The target is a bacterial thiol-disulfide isomerase or thioredoxin.

Target sequence: MRRRGFLAGALAMGATPVSARPVMPLHESPRQLLSPSFVDGSGQERTLEEFRGRTVLLNVWATWCVPCREEMPALDRLQARLGGPGFHVLALSIDRAGMDAVRRFYRDIGIRHLDLYLIEEMKGMLGFGIIGLPTTILIDPRGLEIARRVGPAEWDSAAALSYFQDIIAEGHNSR

Starting minibinder sequence: MPKELIITLEEFREKLEKFKDDPLKVTRKELRQMVNVYKYNLSQLTEEDKEVFEDIYERIMAYYEEHGEAQ

The two are predicted to dock like this:
Amino acid sequence: MRRRGFLAGALAMGATPVSARPVMPLHESPRQLLSPSFVDGSGQERTLEEFRGRTVLLNVWATWCVPCREEMPALDRLQARLGGPGFHVLALSIDRAGMDAVRRFYRDIGIRHLDLYLIEEMKGMLGFGIIGLPTTILIDPRGLEIARRVGPAEWDSAAALSYFQDIIAEGHNSR
Amino acid sequence: MPKELIITLEEFREKLEKFKDDPLKVTRKELRQMVNVYKYNLSQLTEEDKEVFEDIYERIMAYYEEHGEAQ
Repeated sequence: MRRRGFLAGALAMGATPVSARPVMPLHESPRQLLSPSFVDGSGQERTLEEFRGRTVLLNVWATWCVPCREEMPALDRLQARLGGPGFHVLALSIDRAGMDAVRRFYRDIGIRHLDLYLIEEMKGMLGFGIIGLPTTILIDPRGLEIARRVGPAEWDSAAALSYFQDIIAEGHNSR
Repeated sequence: MPKELIITLEEFREKLEKFKDDPLKVTRKELRQMVNVYKYNLSQLTEEDKEVFEDIYERIMAYYEEHGEAQ
């Protein structure tokens, strides 16, 4: 039985569009993802379990990470454009300096739409299997990892927005 | 998981010994391999395996933090 209700056979029959590589190429199959606990801006303990039913773009970053800082405005704009019941950008800081450092950084660069999240450095880094920063993990509504990217991206480009809109639509249809 | 990221526990331990005194020589591919073993085989690792790996990993991350880099 097919989840989408049509074959998309045209993909196999016609020339594929000549397009840039997707912002986050999908894994061949979804992967299990550990769900270590973290805190939000109010100090409340959270886990990824609370985001089931939504597509989550988890971004692991730190205020001292140059490419992390450079991409944060694009993540903020992505959240503004697509955030809602079906999609959430979860910008998860590992800063040992704590939540006040993240708050100051958000204020200093004008972040308006991303929420505050913090995890203990080793718990976040090893829990999510991070090998460098930033690392961005795409999580489907079941909580499975479907893509991963090390390094920054133009998260609010037209191509990225189209990519995430398709992913969100696919996740809704799979519910 | 891509095959090139899968290593055995024996290969993992060889890398621990190789890099415990020189953690910054770990390549990105090797780091992914080692992190995958740690993450998915935790119950099979001895306390020494975990301690050595965590020390290697922390020294790599401390270097990135000190230099403002994410490689």

All structures and binding outcomes described here come from computation, not from experimental measurement.

## Round 1: Positions 58, 61 and 70

The binder receives three substitutions: glutamate 58 to arginine, methionine 61 to serine and alanine 70 to leucine. In helix 3, Glu58 touches target Met122 and Met61 touches target Met125, while the loop residue Ala70 rests on target Pro67 and Leu133.

The variant is predicted to engage the target less strongly than the starting design, which remains the parent sequence. It cannot be placed reliably on the target, and the loss cannot be assigned to any one substitution.

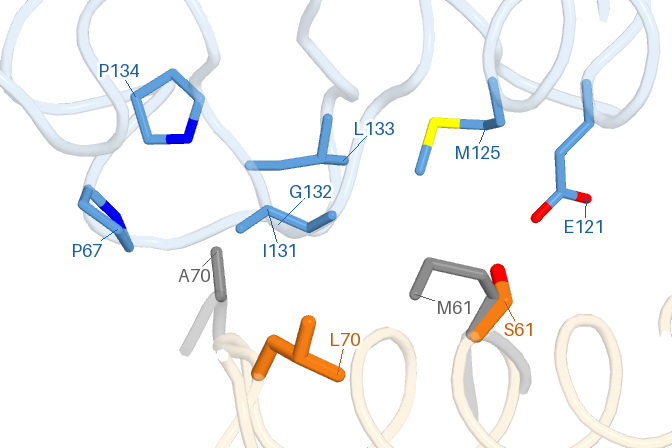
Alanine 70 to leucine and methionine 61 to serine, overlaid on the parent pose, with old side chains gray, new ones orange and target residues, including Pro67, Met125 and Leu133, blue. Throughout, dashed lines are the polar contacts of just the one model drawn; the text follows the consensus of the predictions, so the two can differ.

## Round 2: Position 40

Tyrosine 40 to leucine alters a helix 2 residue that only grazes target Gln32. When it is introduced, the modeled complex is essentially no different in strength, and the parent sequence stands. Leucine makes no consistent target contact, suggesting a peripheral position.

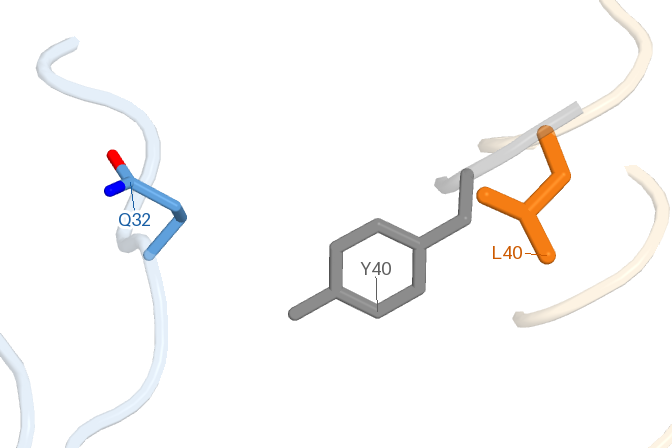
Tyrosine 40 to leucine, with target Gln32.

## Round 3: Position 38

Tyrosine 38 to valine replaces a helix 2 ring lying against target Leu126. Modeling suggests that this loosens binding, so tyrosine stays. The variant's pose is uncertain, but valine may be too short to reach the target leucine.

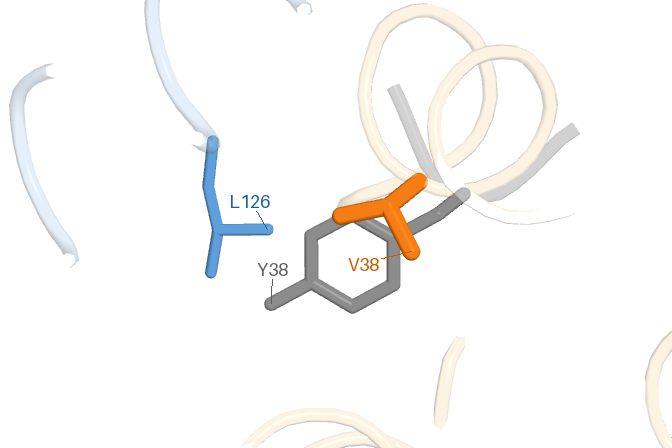
Tyrosine 38 to valine, with target Leu126.

## Round 4: Position 32

Arginine 32 to glutamate reverses the charge of a helix 2 residue that touches target Ile131. This variant is predicted to engage the target more strongly than the parent sequence and is carried forward. Glutamate touches the same isoleucine, so the contacts do not explain the gain.

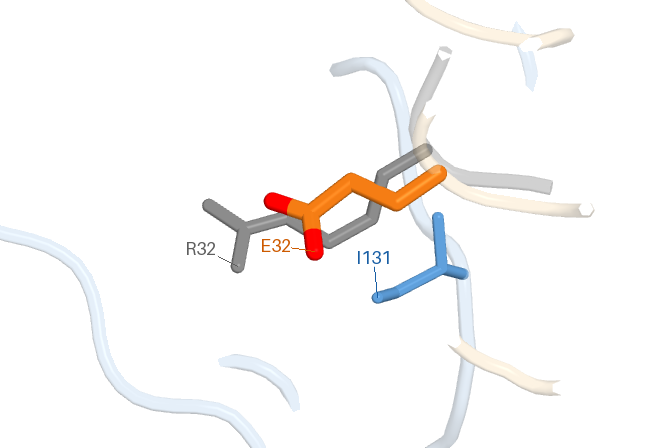
Arginine 32 to glutamate, with target Ile131.

## Round 5: Position 61

Methionine 61 to glutamine changes the helix 3 residue resting on target Met125. With glutamine in place, the predicted complex is weaker, and methionine is retained. No dependable pose emerges, though a polar amide plausibly suits this hydrophobic surface less well than a thioether of similar length.

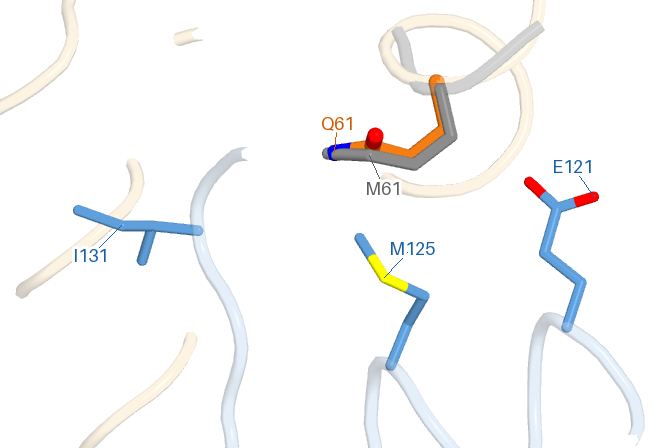
Methionine 61 to glutamine, with target Glu121, Met125 and Ile131.

## Round 6: Position 39

Lysine 39 to arginine preserves a positive charge in helix 2, close to the like charge of target Arg148. The modeled complex suggests that this tightens binding, and Arg39 joins the parent sequence.

The arginine hydrogen bonds to the backbone of target Gly127 and lies against target Gly129. Glycines leave the main chain accessible, and the longer side chain probably exploits this enough to offset any remaining repulsion from target Arg148.

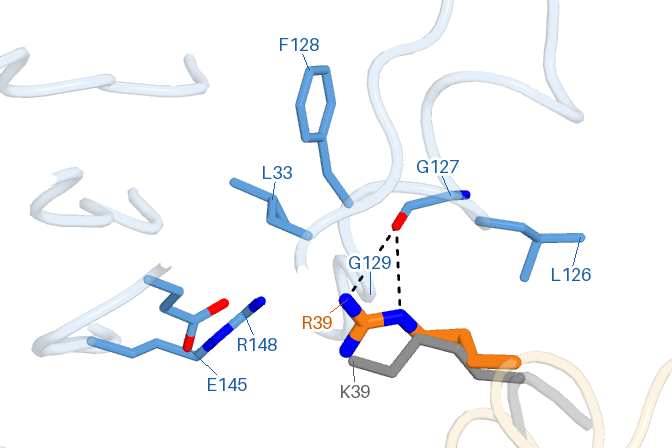
Lysine 39 to arginine, with target Gly127, Gly129 and Arg148.

## Round 7: Positions 35, 64 and 65

This round combines valine 35 to alanine, tyrosine 64 to arginine and glutamate 65 to lysine. In helix 2, Val35 contacts target Gly129 and Ile131. In helix 3, Tyr64 and Glu65 both touch target Trp64, and the glutamate forms a salt bridge with target Arg96 while lying near target Asp95.

The variant is expected to bind far less strongly than the parent sequence and is dropped. Its placement is unresolved. Reduced hydrophobic packing and a positive charge facing target Arg96 are possible causes, but neither is tested alone.

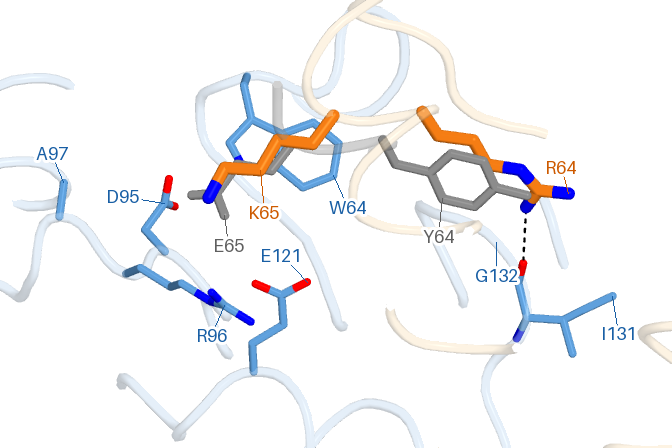
Glutamate 65 to lysine and tyrosine 64 to arginine, with target Trp64, Asp95 and Arg96.

## Round 8: Position 64

Tyrosine 64 to arginine is now made alone, replacing the binder ring that meets target Trp64. When it is introduced, the computed complex is weaker, leaving the parent sequence unchanged.

Arginine hydrogen bonds to the backbone of target Ile131, and binder Tyr57 gains packing against target Ile130, but binder Arg39 loses its bond to target Gly127. The new contacts apparently do not repay the loss of that bond and of the aromatic packing.

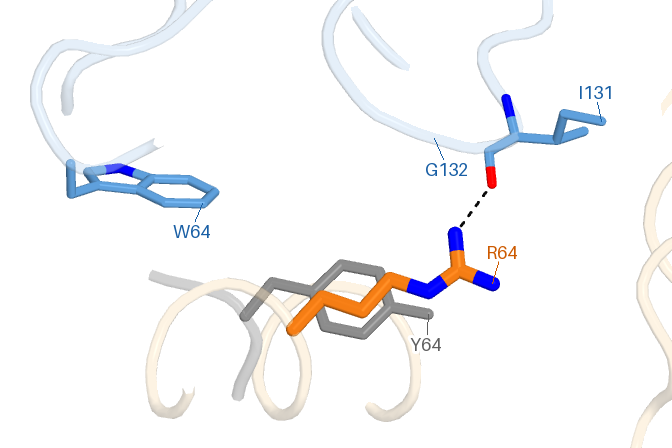
Tyrosine 64 to arginine, with target Trp64, Ile131 and Gly132.

## Round 9: Position 53

Phenylalanine 53 to asparagine replaces a helix 3 ring that contacts target Leu126. Modeling indicates that binding loosens sharply, so phenylalanine is kept. No reliable pose is obtained, but a small polar side chain would be poorly suited to burying the target leucine.

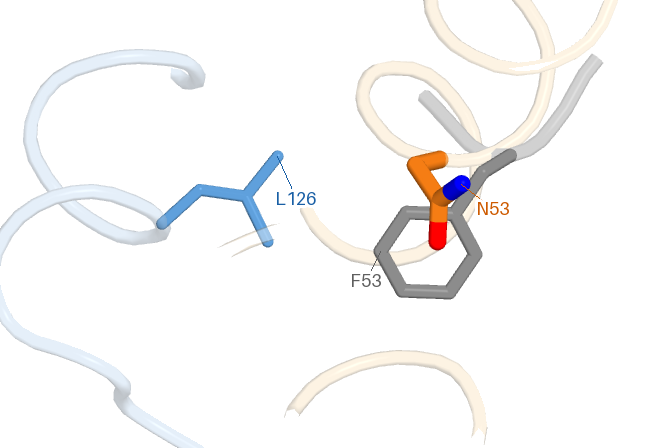
Phenylalanine 53 to asparagine, overlaid on the parent pose, with target Leu126.

## Round 10: Positions 57, 62 and 65

Helix 3 receives tyrosine 57 to arginine, alanine 62 to valine and glutamate 65 to alanine. Binder Tyr57 lies across target Met122, Met125 and Leu126 and hydrogen bonds to the backbone of target Ile130. Binder Ala62 brushes target Arg96, while binder Glu65 pairs with that arginine and touches target Trp64.

The variant is predicted to engage the target much less strongly than the parent sequence and is set aside. With its geometry uncertain, removal of the ring and removal of the salt bridge both remain possible explanations.

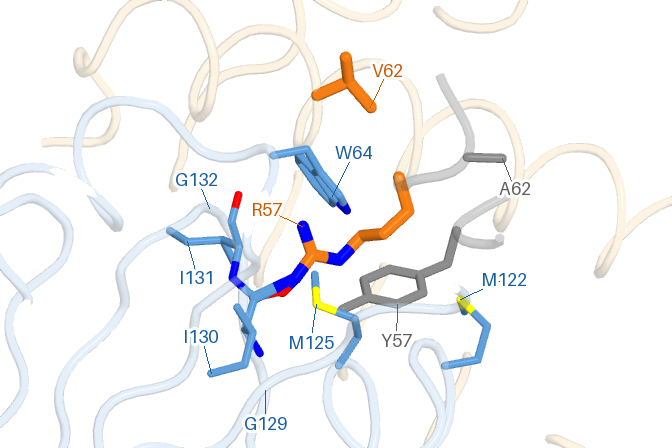
Tyrosine 57 to arginine and alanine 62 to valine, with target Met122, Met125 and Ile130.

## Round 11: Positions 58, 64 and 69

The substitutions are glutamate 58 to phenylalanine, tyrosine 64 to arginine and glutamate 69 to isoleucine. Binder Glu58 touches target Met122, and binder Tyr64 meets target Trp64, which Glu69 in the binder's loop only skims. When all three are introduced, the predicted complex is much tighter, and the variant becomes the parent sequence.

Binder Phe58 covers target Met122 and Lys123, Arg64 bonds to the backbone of target Ile131, and Ile69 remains marginal. Binder Glu65 gains a hydrogen bond to the backbone of target Arg96, while Ala70 loses contact with target Cys65. Because the arginine alone is unfavorable, the gain probably depends on one or both of its companions. Burial of nonpolar surface by the new ring is plausible, although no variant isolates it.

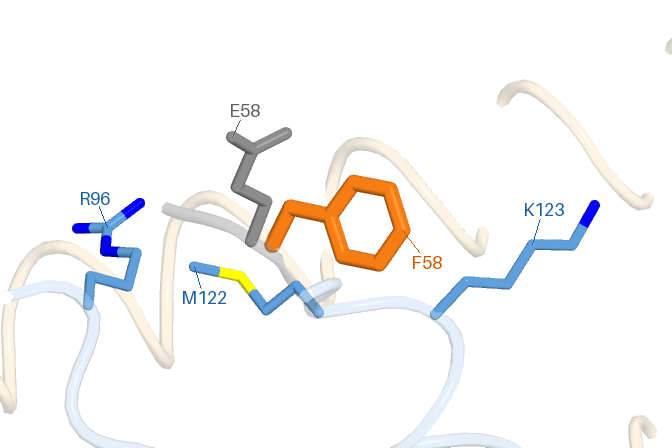
Glutamate 58 to phenylalanine, with target Arg96, Met122 and Lys123.

## Round 12: Position 57

Tyrosine 57 to leucine replaces a side chain that now touches target Met125 and Leu126 and bonds to the backbone of target Ile130. The modeled complex suggests looser binding, and tyrosine is retained.

Leucine contacts target Met122, Met125 and Leu126 but cannot form the hydrogen bond, which likely contributes to the loss. Binder Glu54 also gives up a salt bridge with target Lys123, and binder Phe58 trades that lysine for target Arg96.

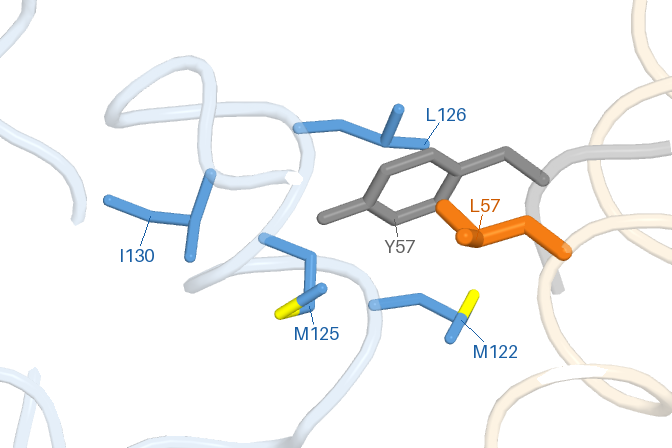
Tyrosine 57 to leucine, with target Met122, Met125, Leu126 and Ile130.

## Round 13: Position 38

Tyrosine 38 to valine is repeated on the current parent sequence, where the ring still meets target Leu126. The variant is predicted to bind far less strongly and is not kept. Its pose is again uncertain, but the intervening substitutions do not appear to make this ring dispensable.

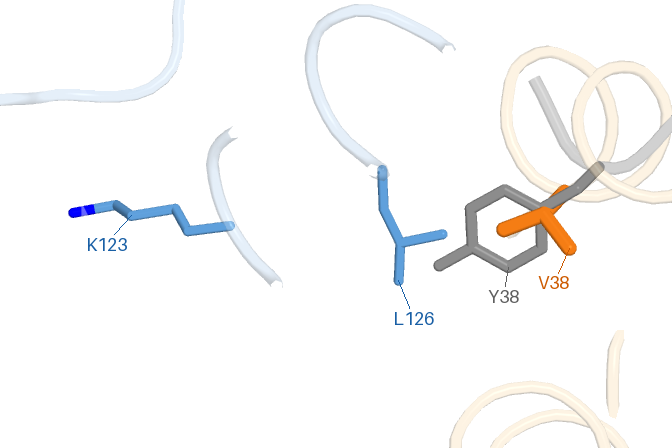
Tyrosine 38 to valine, with target Lys123 and Leu126.

## Round 14: Position 39

Arginine 39 to histidine changes the residue that bonds to the backbone of target Gly127 and lies along target Phe128 and Gly129. With histidine, the computed complex is much weaker, so arginine stays.

Histidine preserves those contacts and adds target Leu34, so its own contacts do not explain the result. The cost may arise elsewhere, as binder Val35 loses target Leu126, binder Glu54 and Phe58 lose target Lys123, and binder Glu65 approaches the like charge of target Glu121.

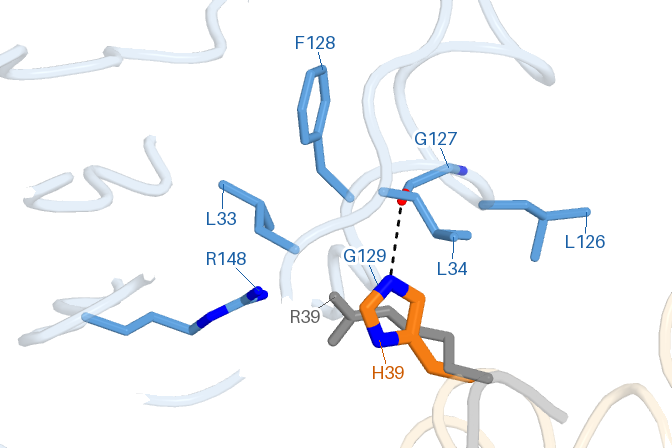
Arginine 39 to histidine, with target Leu34, Gly127, Phe128 and Gly129.

## Round 15: Position 57

Tyrosine 57 to valine alters the helix 3 residue that spans target Met125, Leu126 and the Ile130 backbone. The model suggests that this greatly loosens binding, and the parent sequence stands.

Valine touches target Met122 and Leu126 but reaches neither Met125 nor Ile130. Among other shifts, binder Arg39 exchanges its bond to target Gly127 for a salt bridge with target Glu145, and binder Glu54 loses target Lys123. Shorter reach and lower helix propensity may explain why valine fares worse than leucine.

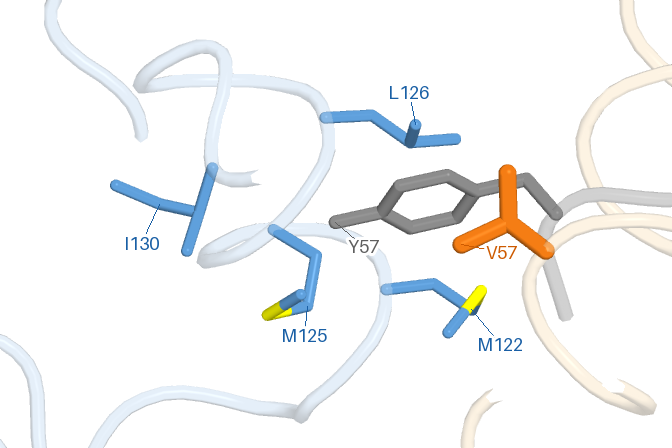
Tyrosine 57 to valine, with target Met122, Met125, Leu126 and Ile130.

## Interface preferences

The best predicted design is that of round 11, which ranks far above the start and carries the new residues Glu32, Arg39, Phe58, Arg64 and Ile69.

Final sequence: MPKELIITLEEFREKLEKFKDDPLKVTRKELEQMVNVYRYNLSQLTEEDKEVFEDIYFRIMAYREEHGIAQ

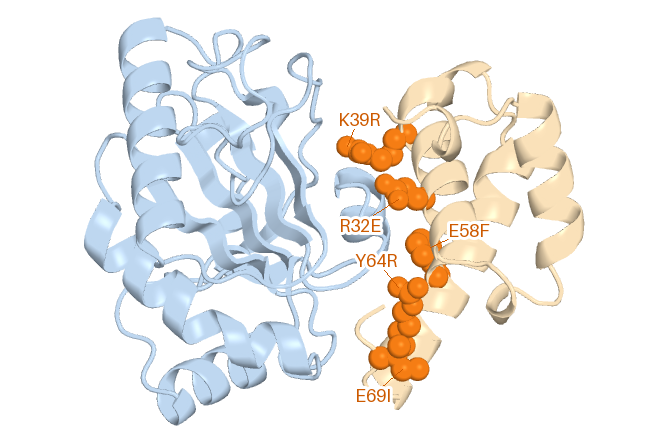
The final complex, with the target pale blue, the binder pale orange and side chains that differ from the start as orange spheres.

The predictions favor a binder that covers the target's hydrophobic Met122, Met125, Leu126 and Ile131 while hydrogen bonding to the neighboring backbone. On the binder, this means aromatic rings at 38 and 53, methionine at 61, arginine rather than lysine or histidine at 39, and tyrosine at 57, which supplies both packing and a hydrogen bond. Glutamate is preferred to arginine at 32, for unclear reasons. Support for Val35, Phe58 and Glu65 rests on their contacts and on combined substitutions, and Arg64 is favored only as part of the round 11 combination.

Position 40 appears to tolerate change. The predictions argue against small or polar replacements at 38, 53 and 61, and against aliphatic side chains at 57, even when these preserve hydrophobic contact.